Side-chain variants of a minibinder against a Klebsiella YcgL domain protein

The target is the YcgL domain-containing protein KPN78578_22820 from Klebsiella pneumoniae subsp. pneumoniae.

Target sequence: MFCVIYRSTKREQTYLYVEKKDDFSRVPDELMRSFGTPQMAMLLPLDGRKKLVNADLEKVKQALSEQGYYLQLPPPSENLLKKHLAEQGKQSD

Starting binder sequence: SKKEAKRLIKRLGILFPKLMKAIKAGDDEEAIRYMLEFMKTQIKAVDKPGFEKAMNKMKDTMVEDDDFQNFFNKYLNKIILEDALENQ

Folding the sequences together gives this model.
């Protein structure tokens, strides 16, 4: 079994995780419309009988089991701002 | 079905040990570079014959190795962001 991670073509830094390649049947239609055409980014094998030691990956596995997808939204202040602040010596909070 | 399929599958088998070596050495910059190459090769190989067999060889390490899991979680957002920037 694989976890397949797709990048949104409409929304920056937005990723959709599903259990099978091209299987969006458990993703709400309105979510798929707002997500846009998925672009495959990564395949990560998951085994339902093995334990994940990392809490974030366990959260993904639980969402896949319970609802069939996991939606990762960009953090409000982290990806771009944190990178820019680190480069500029970080003058603001 | 193609020579390309065999080449891509072989590439995955070369990249993964190099990725694991970089992770174990704590060389995060090198590990991120190998992870990006591995991801790009996965995408090219995903529909090719032999892909699932090749991934099954690496599967236990990806699921169970603490160093791989910690590396992956720590850098997942950075790796995906760098992939998106390269594919604009």
């Amino acid at each position: 079994m694989f976890c397949v991670i797709y990048r949104s073509t409409k929304r920056e830094q937005t990723y959709l995780y599903v259990e099978k390649k091209d299987d969006f049947s458990r993703v709400p239609d309105e979510l798929m419309r707002s997500f846009g055409t998925p672009q495959m980014a990564m395949l990560l094998p998951l085994d339902g009988r093995k334990k994940l030691v990392n809490a974030d990956l366990e959260k993904v596995k639980q969402a896949l089991s319970e609802q069939g997808y996991y939606l990762q939204l960009p953090p409000p202040s982290e990806n771009l701002l944190k990178k820019h602040l680190a480069e500029q010596g970080k003058q603001s909070d | 079905s193609k020579k390309e399929a065999k080449r891509l599958i072989k590439r995955l088998g070369i990249l993964f040990p190099k990725l694991m070596k970089a992770i174990k050495a704590g060389d995060d910059e090198e590990a991120i570079r190998y992870m990006l190459e591995f991801m790009k090769t996965q995408i090219k190989a995903v529909d090719k014959p032999g892909f699932e067999k090749a991934m099954n060889k690496m599967k236990d390490t990806m699921v169970e190795d603490d160093d791989f899991q910690n590396f992956f979680n720590k850098y997942l957002n950075k790796i995906i962001l760098e992939d998106a920037l390269e594919n604009q």

All structures and binding effects described here are computed, not measured.

Step 1. The starting binder is the first template, and Q42->F alters its helix 2, where the glutamine lies against target L43 and hydrogen-bonds to its backbone. Predicted binding holds about steady. F42 still meets target L43 but cannot form the hydrogen bond, and the binder shifts. Binder V46 and F51 lose hydrophobic contacts, while binder M62 reaches target F2, and binder V63 and D66 engage target R49. These gains may offset the losses. The template is unchanged.

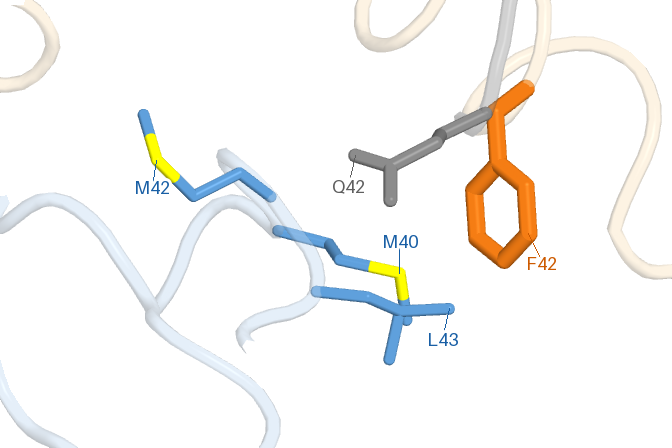
Q42->F beside target M40, M42 and L43, with the old side chain in gray, the new one in orange and target residues in blue. Dashes in these pictures mark polar contacts in a single prediction; a bond that most other predictions lack is treated as absent in the text.

Step 2. V46->D + D83->W replaces a helix 2 valine that touches target K21, M40 and L43, and a helix 4 aspartate that forms a salt bridge with target R7. Incorporating the pair is expected to reduce affinity. The variant cannot be placed reliably on the target, so its contacts are unknown. A charge beside nonpolar residues and the loss of a salt bridge are both plausible costs, but they cannot be separated. Neither mutation is kept.

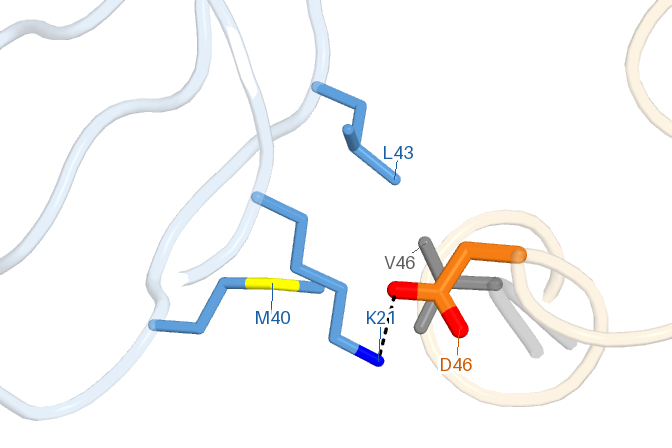
V46->D with target K21, M40 and L43.

Step 3. A84->Q lengthens a helix 4 residue that rests against target R7. The variant probably binds about as strongly as the template, according to the model. Q84 only grazes target E12, Q13 and Y15. Elsewhere, binder V63 gains contact with target P45, and binder Q42 loses its packing against target L43. The longer polar side chain seems to find no firm partner, and A84 stays.

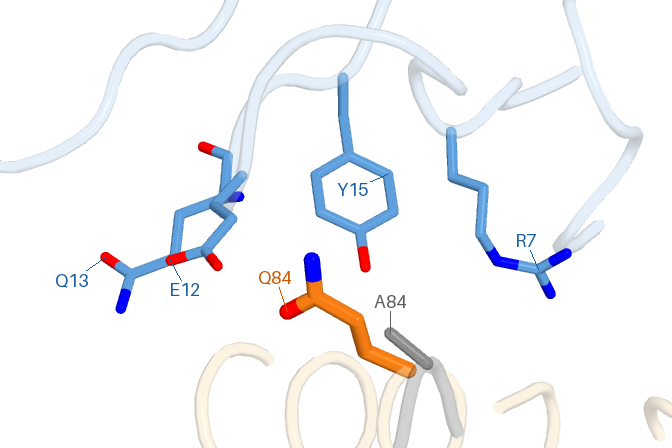
A84->Q with target R7, E12, Q13 and Y15.

Step 4. V63->A + N70->D changes a helix 3 valine lying against target L46 and K50, and a helix 4 asparagine that brushes target N54. Modelled binding remains about level. A63 makes only a glancing contact with target G48, while D70 forms a salt bridge with target K50. Binder A84 gains target Y15, but binder Q42 loses its hydrogen bond, and binder V46 and F72 each lose some packing. The new charge pair may compensate for these losses. The pair is not carried forward.

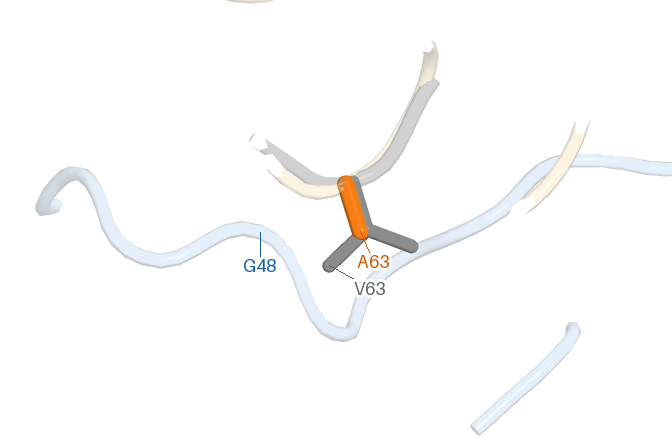
V63->A near target G48, with the old binder laid onto the new pose.

Step 5. L81->S removes a helix 4 leucine that contacts target Q13. Incorporating it is predicted to leave affinity essentially unaltered. S81 makes a backbone hydrogen bond with target Y15, and binder E64 and D66 gain polar interactions with target K50. The leucine's packing appears to be either modest in value or replaceable by these interactions. The template retains L81.

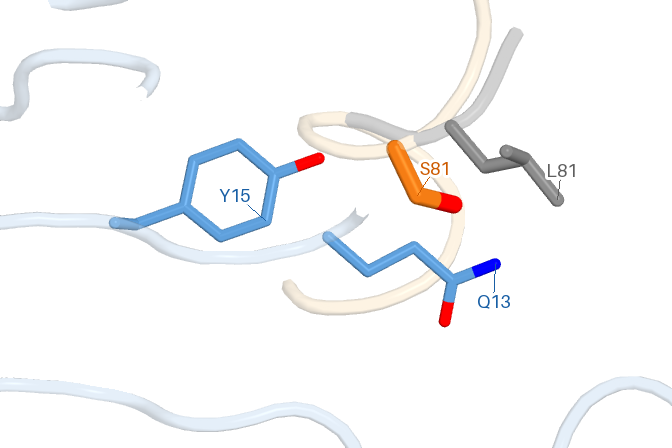
L81->S with target Q13 and Y15.

Step 6. V46->Y places an aromatic ring in helix 2, where valine touches target K21, M40 and L43. The variant is expected to bind about as strongly as the template. Y46 keeps target K21 and M40 but gives up L43. The site apparently has room for a larger uncharged side chain without rewarding it, and valine remains.

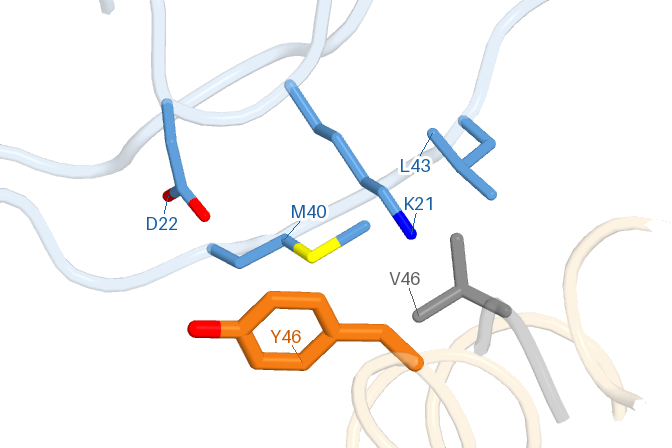
V46->Y with target K21, D22, M40 and L43.

Step 7. I80->L exchanges a helix 4 isoleucine, which lies against target Y15, for its isomer. Predicted binding rises sharply. L80 contacts both I5 and Y15 on the target's strands and makes a backbone hydrogen bond with Y15. Binder L76 also gains target M42, and binder V63 gains target P45. Moving the side-chain branch one carbon away from the backbone probably lets the residue fit the strand surface more closely, and leucine generally suits a helix better as well. This variant becomes the template.

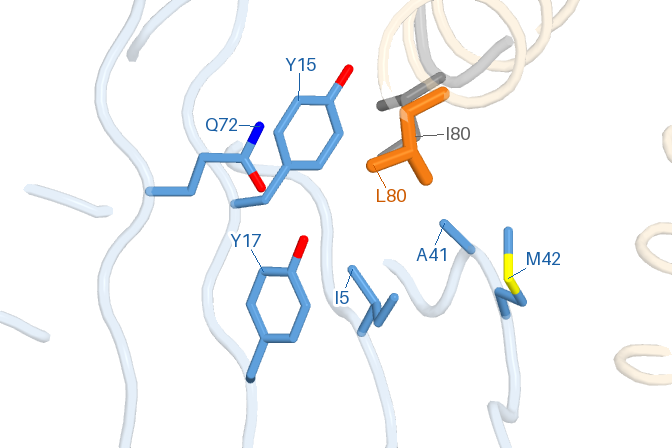
I80->L with target I5, Y15, Y17, A41, M42 and Q72.

Step 8. F51->M replaces a helix 3 phenylalanine that rests on target L43. Incorporating it lowers the computed affinity. M51 has no lasting contact with the target, and no new contact appears elsewhere. Although methionine is also hydrophobic, its flexible chain seems unable to hold the position that the broad, rigid ring occupies. F51 is retained.

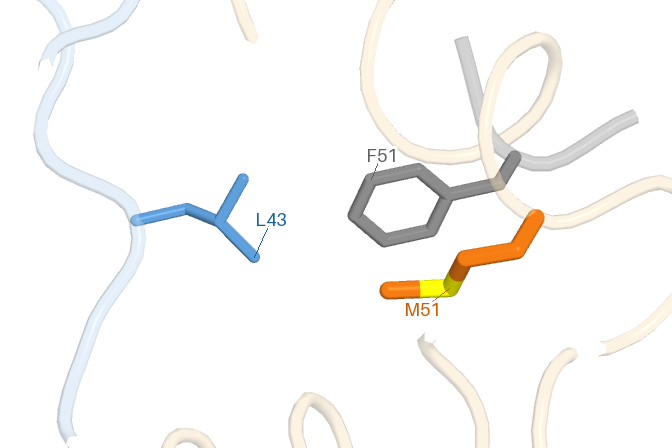
F51->M with target L43.

Step 9. F72->M makes the same substitution in helix 4, where the ring lies against target M42 and L44. The variant is predicted to bind more strongly. M72 keeps both partners, and the nearby binder F68 now settles against target L44. A slimmer, more adaptable side chain may cover this hydrophobic patch while leaving room for its neighbour. M72 joins L80 in the template.

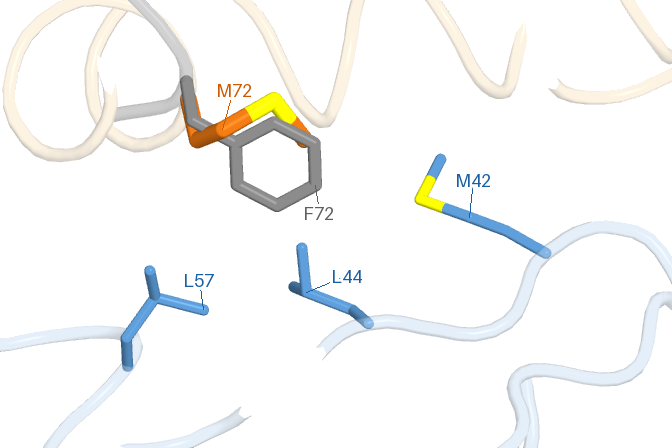
F72->M with target M42, L44 and L57.

Step 10. Q42->S shortens the helix 2 glutamine that touches target L43 and hydrogen-bonds to its backbone. Binding drops in the model. S42 makes no persistent contact, and binder F68 leaves target L44, although binder L80 gains target M42. Serine is probably too short to reach the strand. Phenylalanine, tolerated on the starting template, also lacks the hydrogen bond but preserves packing, which suggests that reach matters here. Q42 stays.

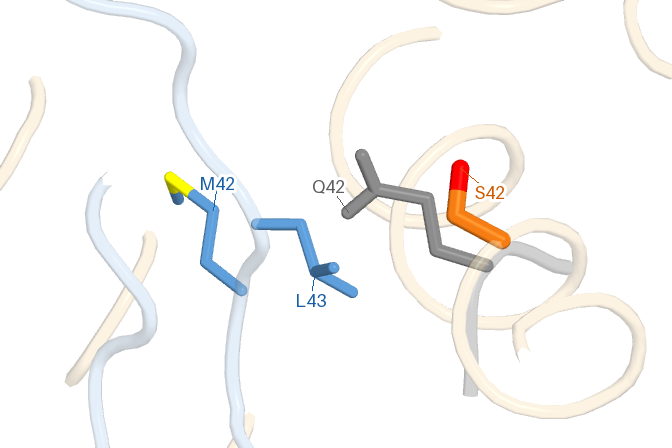
Q42->S with target M42 and L43.

Step 11. L80->A trims the helix 4 leucine that contacts target I5 and Y15 and shares a backbone hydrogen bond with the latter. Incorporating it is expected to reduce affinity greatly. A80 touches only target Q13, and the binder moves. Along helix 4, binder L76, N77 and L81 lose target M42, Q72 and Q13, respectively. New contacts from binder M39 and K59 do not make up the difference. The leucine appears to anchor this stretch of helix, and it is kept.

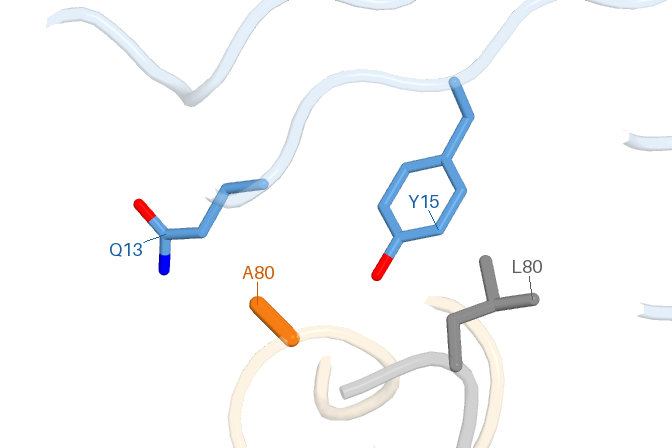
L80->A near target Q13 and Y15, with the old binder laid onto the new pose.

Step 12. V63->N + M72->Y replaces a helix 3 valine, now against target P45 and D47, and the helix 4 methionine on target M42 and L44. The variant is predicted to bind far less strongly. N63 keeps target P45 and hydrogen-bonds to target D47, Y72 contacts target L44 and L57 but not M42, and binder V46 gains target L43. These contacts do not explain so large a decline. Burying polar groups or fitting a rigid ring at position 72 could be costly, but neither mutation is tested alone. Both are dropped.

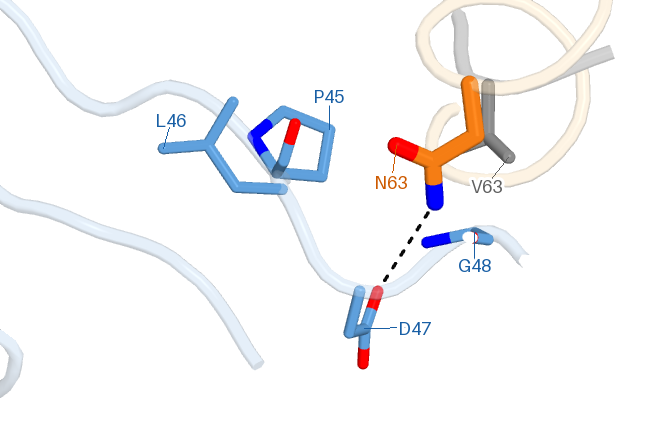
V63->N with target P45, L46, D47 and G48.

Step 13. E82->L changes a helix 4 glutamate that has no stable partner on the target. Computed binding stays about the same. L82 likewise finds no partner, although binder V46 gains contact with target L43. The position probably lies outside the interface, where added hydrophobicity has little to act on. The template keeps E82.

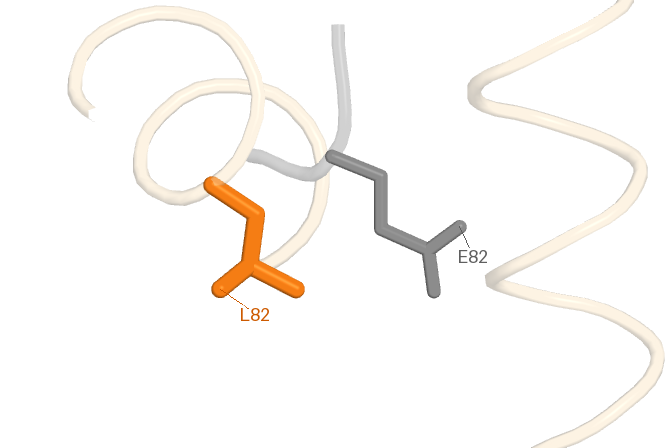
E82->L, with no target residue close enough to be drawn.

Step 14. E52->M + F68->W alters a helix 3 glutamate without a lasting target contact and a helix 4 phenylalanine that lies on target L44. Incorporating both is predicted to boost affinity. M52 reaches target F2 and L43, whereas W68 only skims target L44. Binder M55 and K59 gain target L43 and P45, respectively, and binder D66 forms a salt bridge with target K50. Meanwhile, binder F51 leaves target L43 and binder M72 leaves target M42. New hydrophobic packing from helix 3 is a plausible cause, but the gain can be assigned only to the pair. Both mutations enter the template.

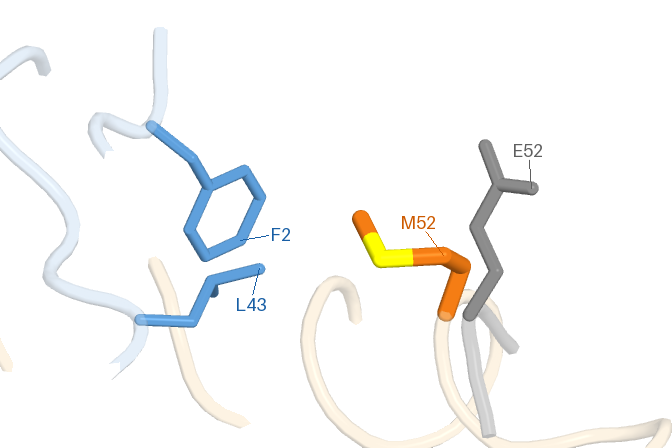
E52->M with target F2 and L43.

Step 15. D66->E + M72->G changes two helix 4 residues, the aspartate paired with target K50 and the methionine that now only brushes target L44 and N54. The variant is expected to bind less strongly. Neither new residue keeps a steady contact, though binder F51 returns to target L43. Glutamate preserves the charge but may place it poorly, and glycine may loosen the helix or leave a cavity. Either could account for the loss, and the template is unchanged.

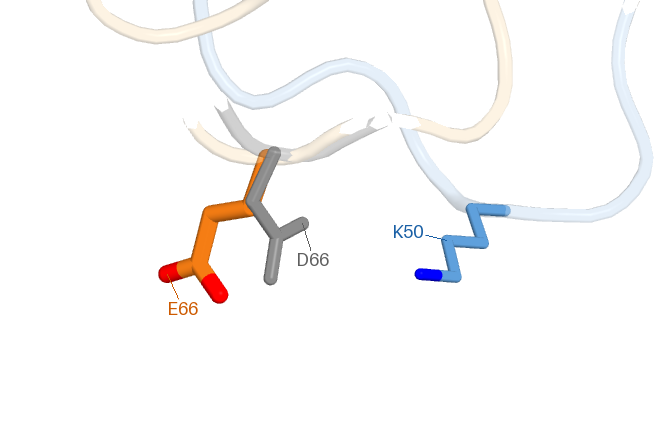
D66->E with target K50.

Step 16. N73->T replaces a helix 4 asparagine that sits against target N54. Predicted binding holds roughly steady. T73 preserves the contact and adds a hydrogen bond to the same residue. Such a bond may bring little net benefit because both partners could otherwise bond to water. N73 is retained.

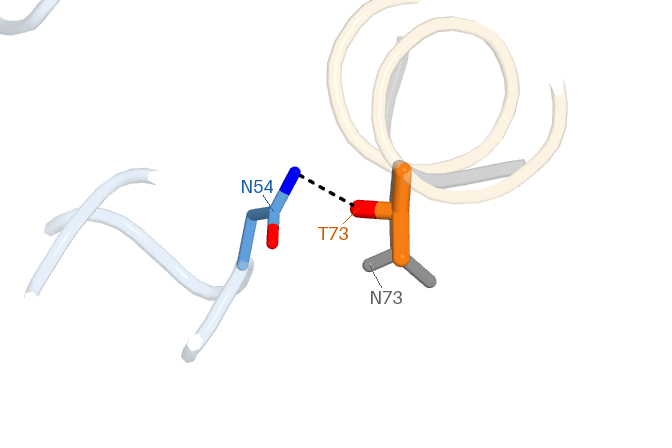
N73->T with target N54.

The best design overall is the template from step 14, which carries E52->M + F68->W + F72->M + I80->L. It is predicted to bind far more strongly than the starting binder, and its interface is modelled with confidence.

Final binder sequence: SKKEAKRLIKRLGILFPKLMKAIKAGDDEEAIRYMLEFMKTQIKAVDKPGFMKAMNKMKDTMVEDDDWQNFMNKYLNKILLEDALENQ

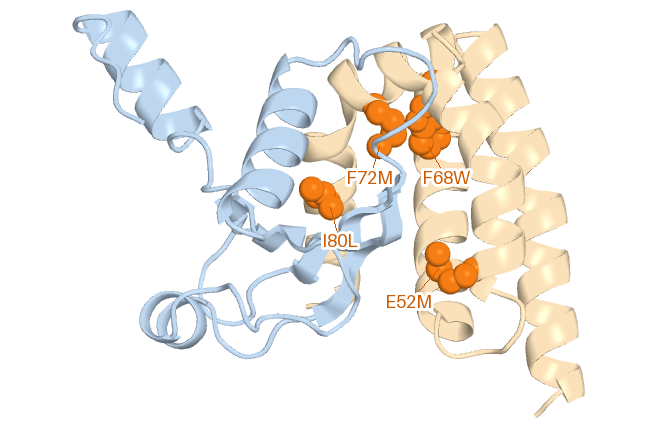
The final complex, with the target in pale blue, the binder in pale orange and the side chains that differ from the start as orange spheres.

The predictions favor a binder that covers the nonpolar side chains of the target's strands with well-fitted hydrophobic residues. The clearest preference is for leucine at binder position 80, against target I5, Y15 and M42, where both isoleucine and alanine fare much worse. Methionine is preferred to phenylalanine at binder position 72, and binder M52, facing target F2 and L43, is favored in combination with W68. Binder M35, M39, I43, M55, M62 and L76 complete the hydrophobic surface in the model, although none is varied here.

Polar contacts accompany this packing. Binder position 42 appears to need a side chain long enough to reach target L43, with glutamine also bonding to the backbone. Binder D47, D66 and D83 pair with target K21, K50 and R7, respectively, and binder N77 hydrogen-bonds to target Q72, but their individual contributions are not isolated.

The predictions disfavor small side chains at binder positions 42 and 80, and methionine in place of binder F51, at least while that ring touches the target. They also disfavor V46->D + D83->W, D66->E + M72->G and especially V63->N + M72->Y. Added bulk at binder position 46 and the substitutions tried at 73, 81, 82 and 84 make little predicted difference, which suggests that a close fit on the target's strands matters more than extra contacts around them.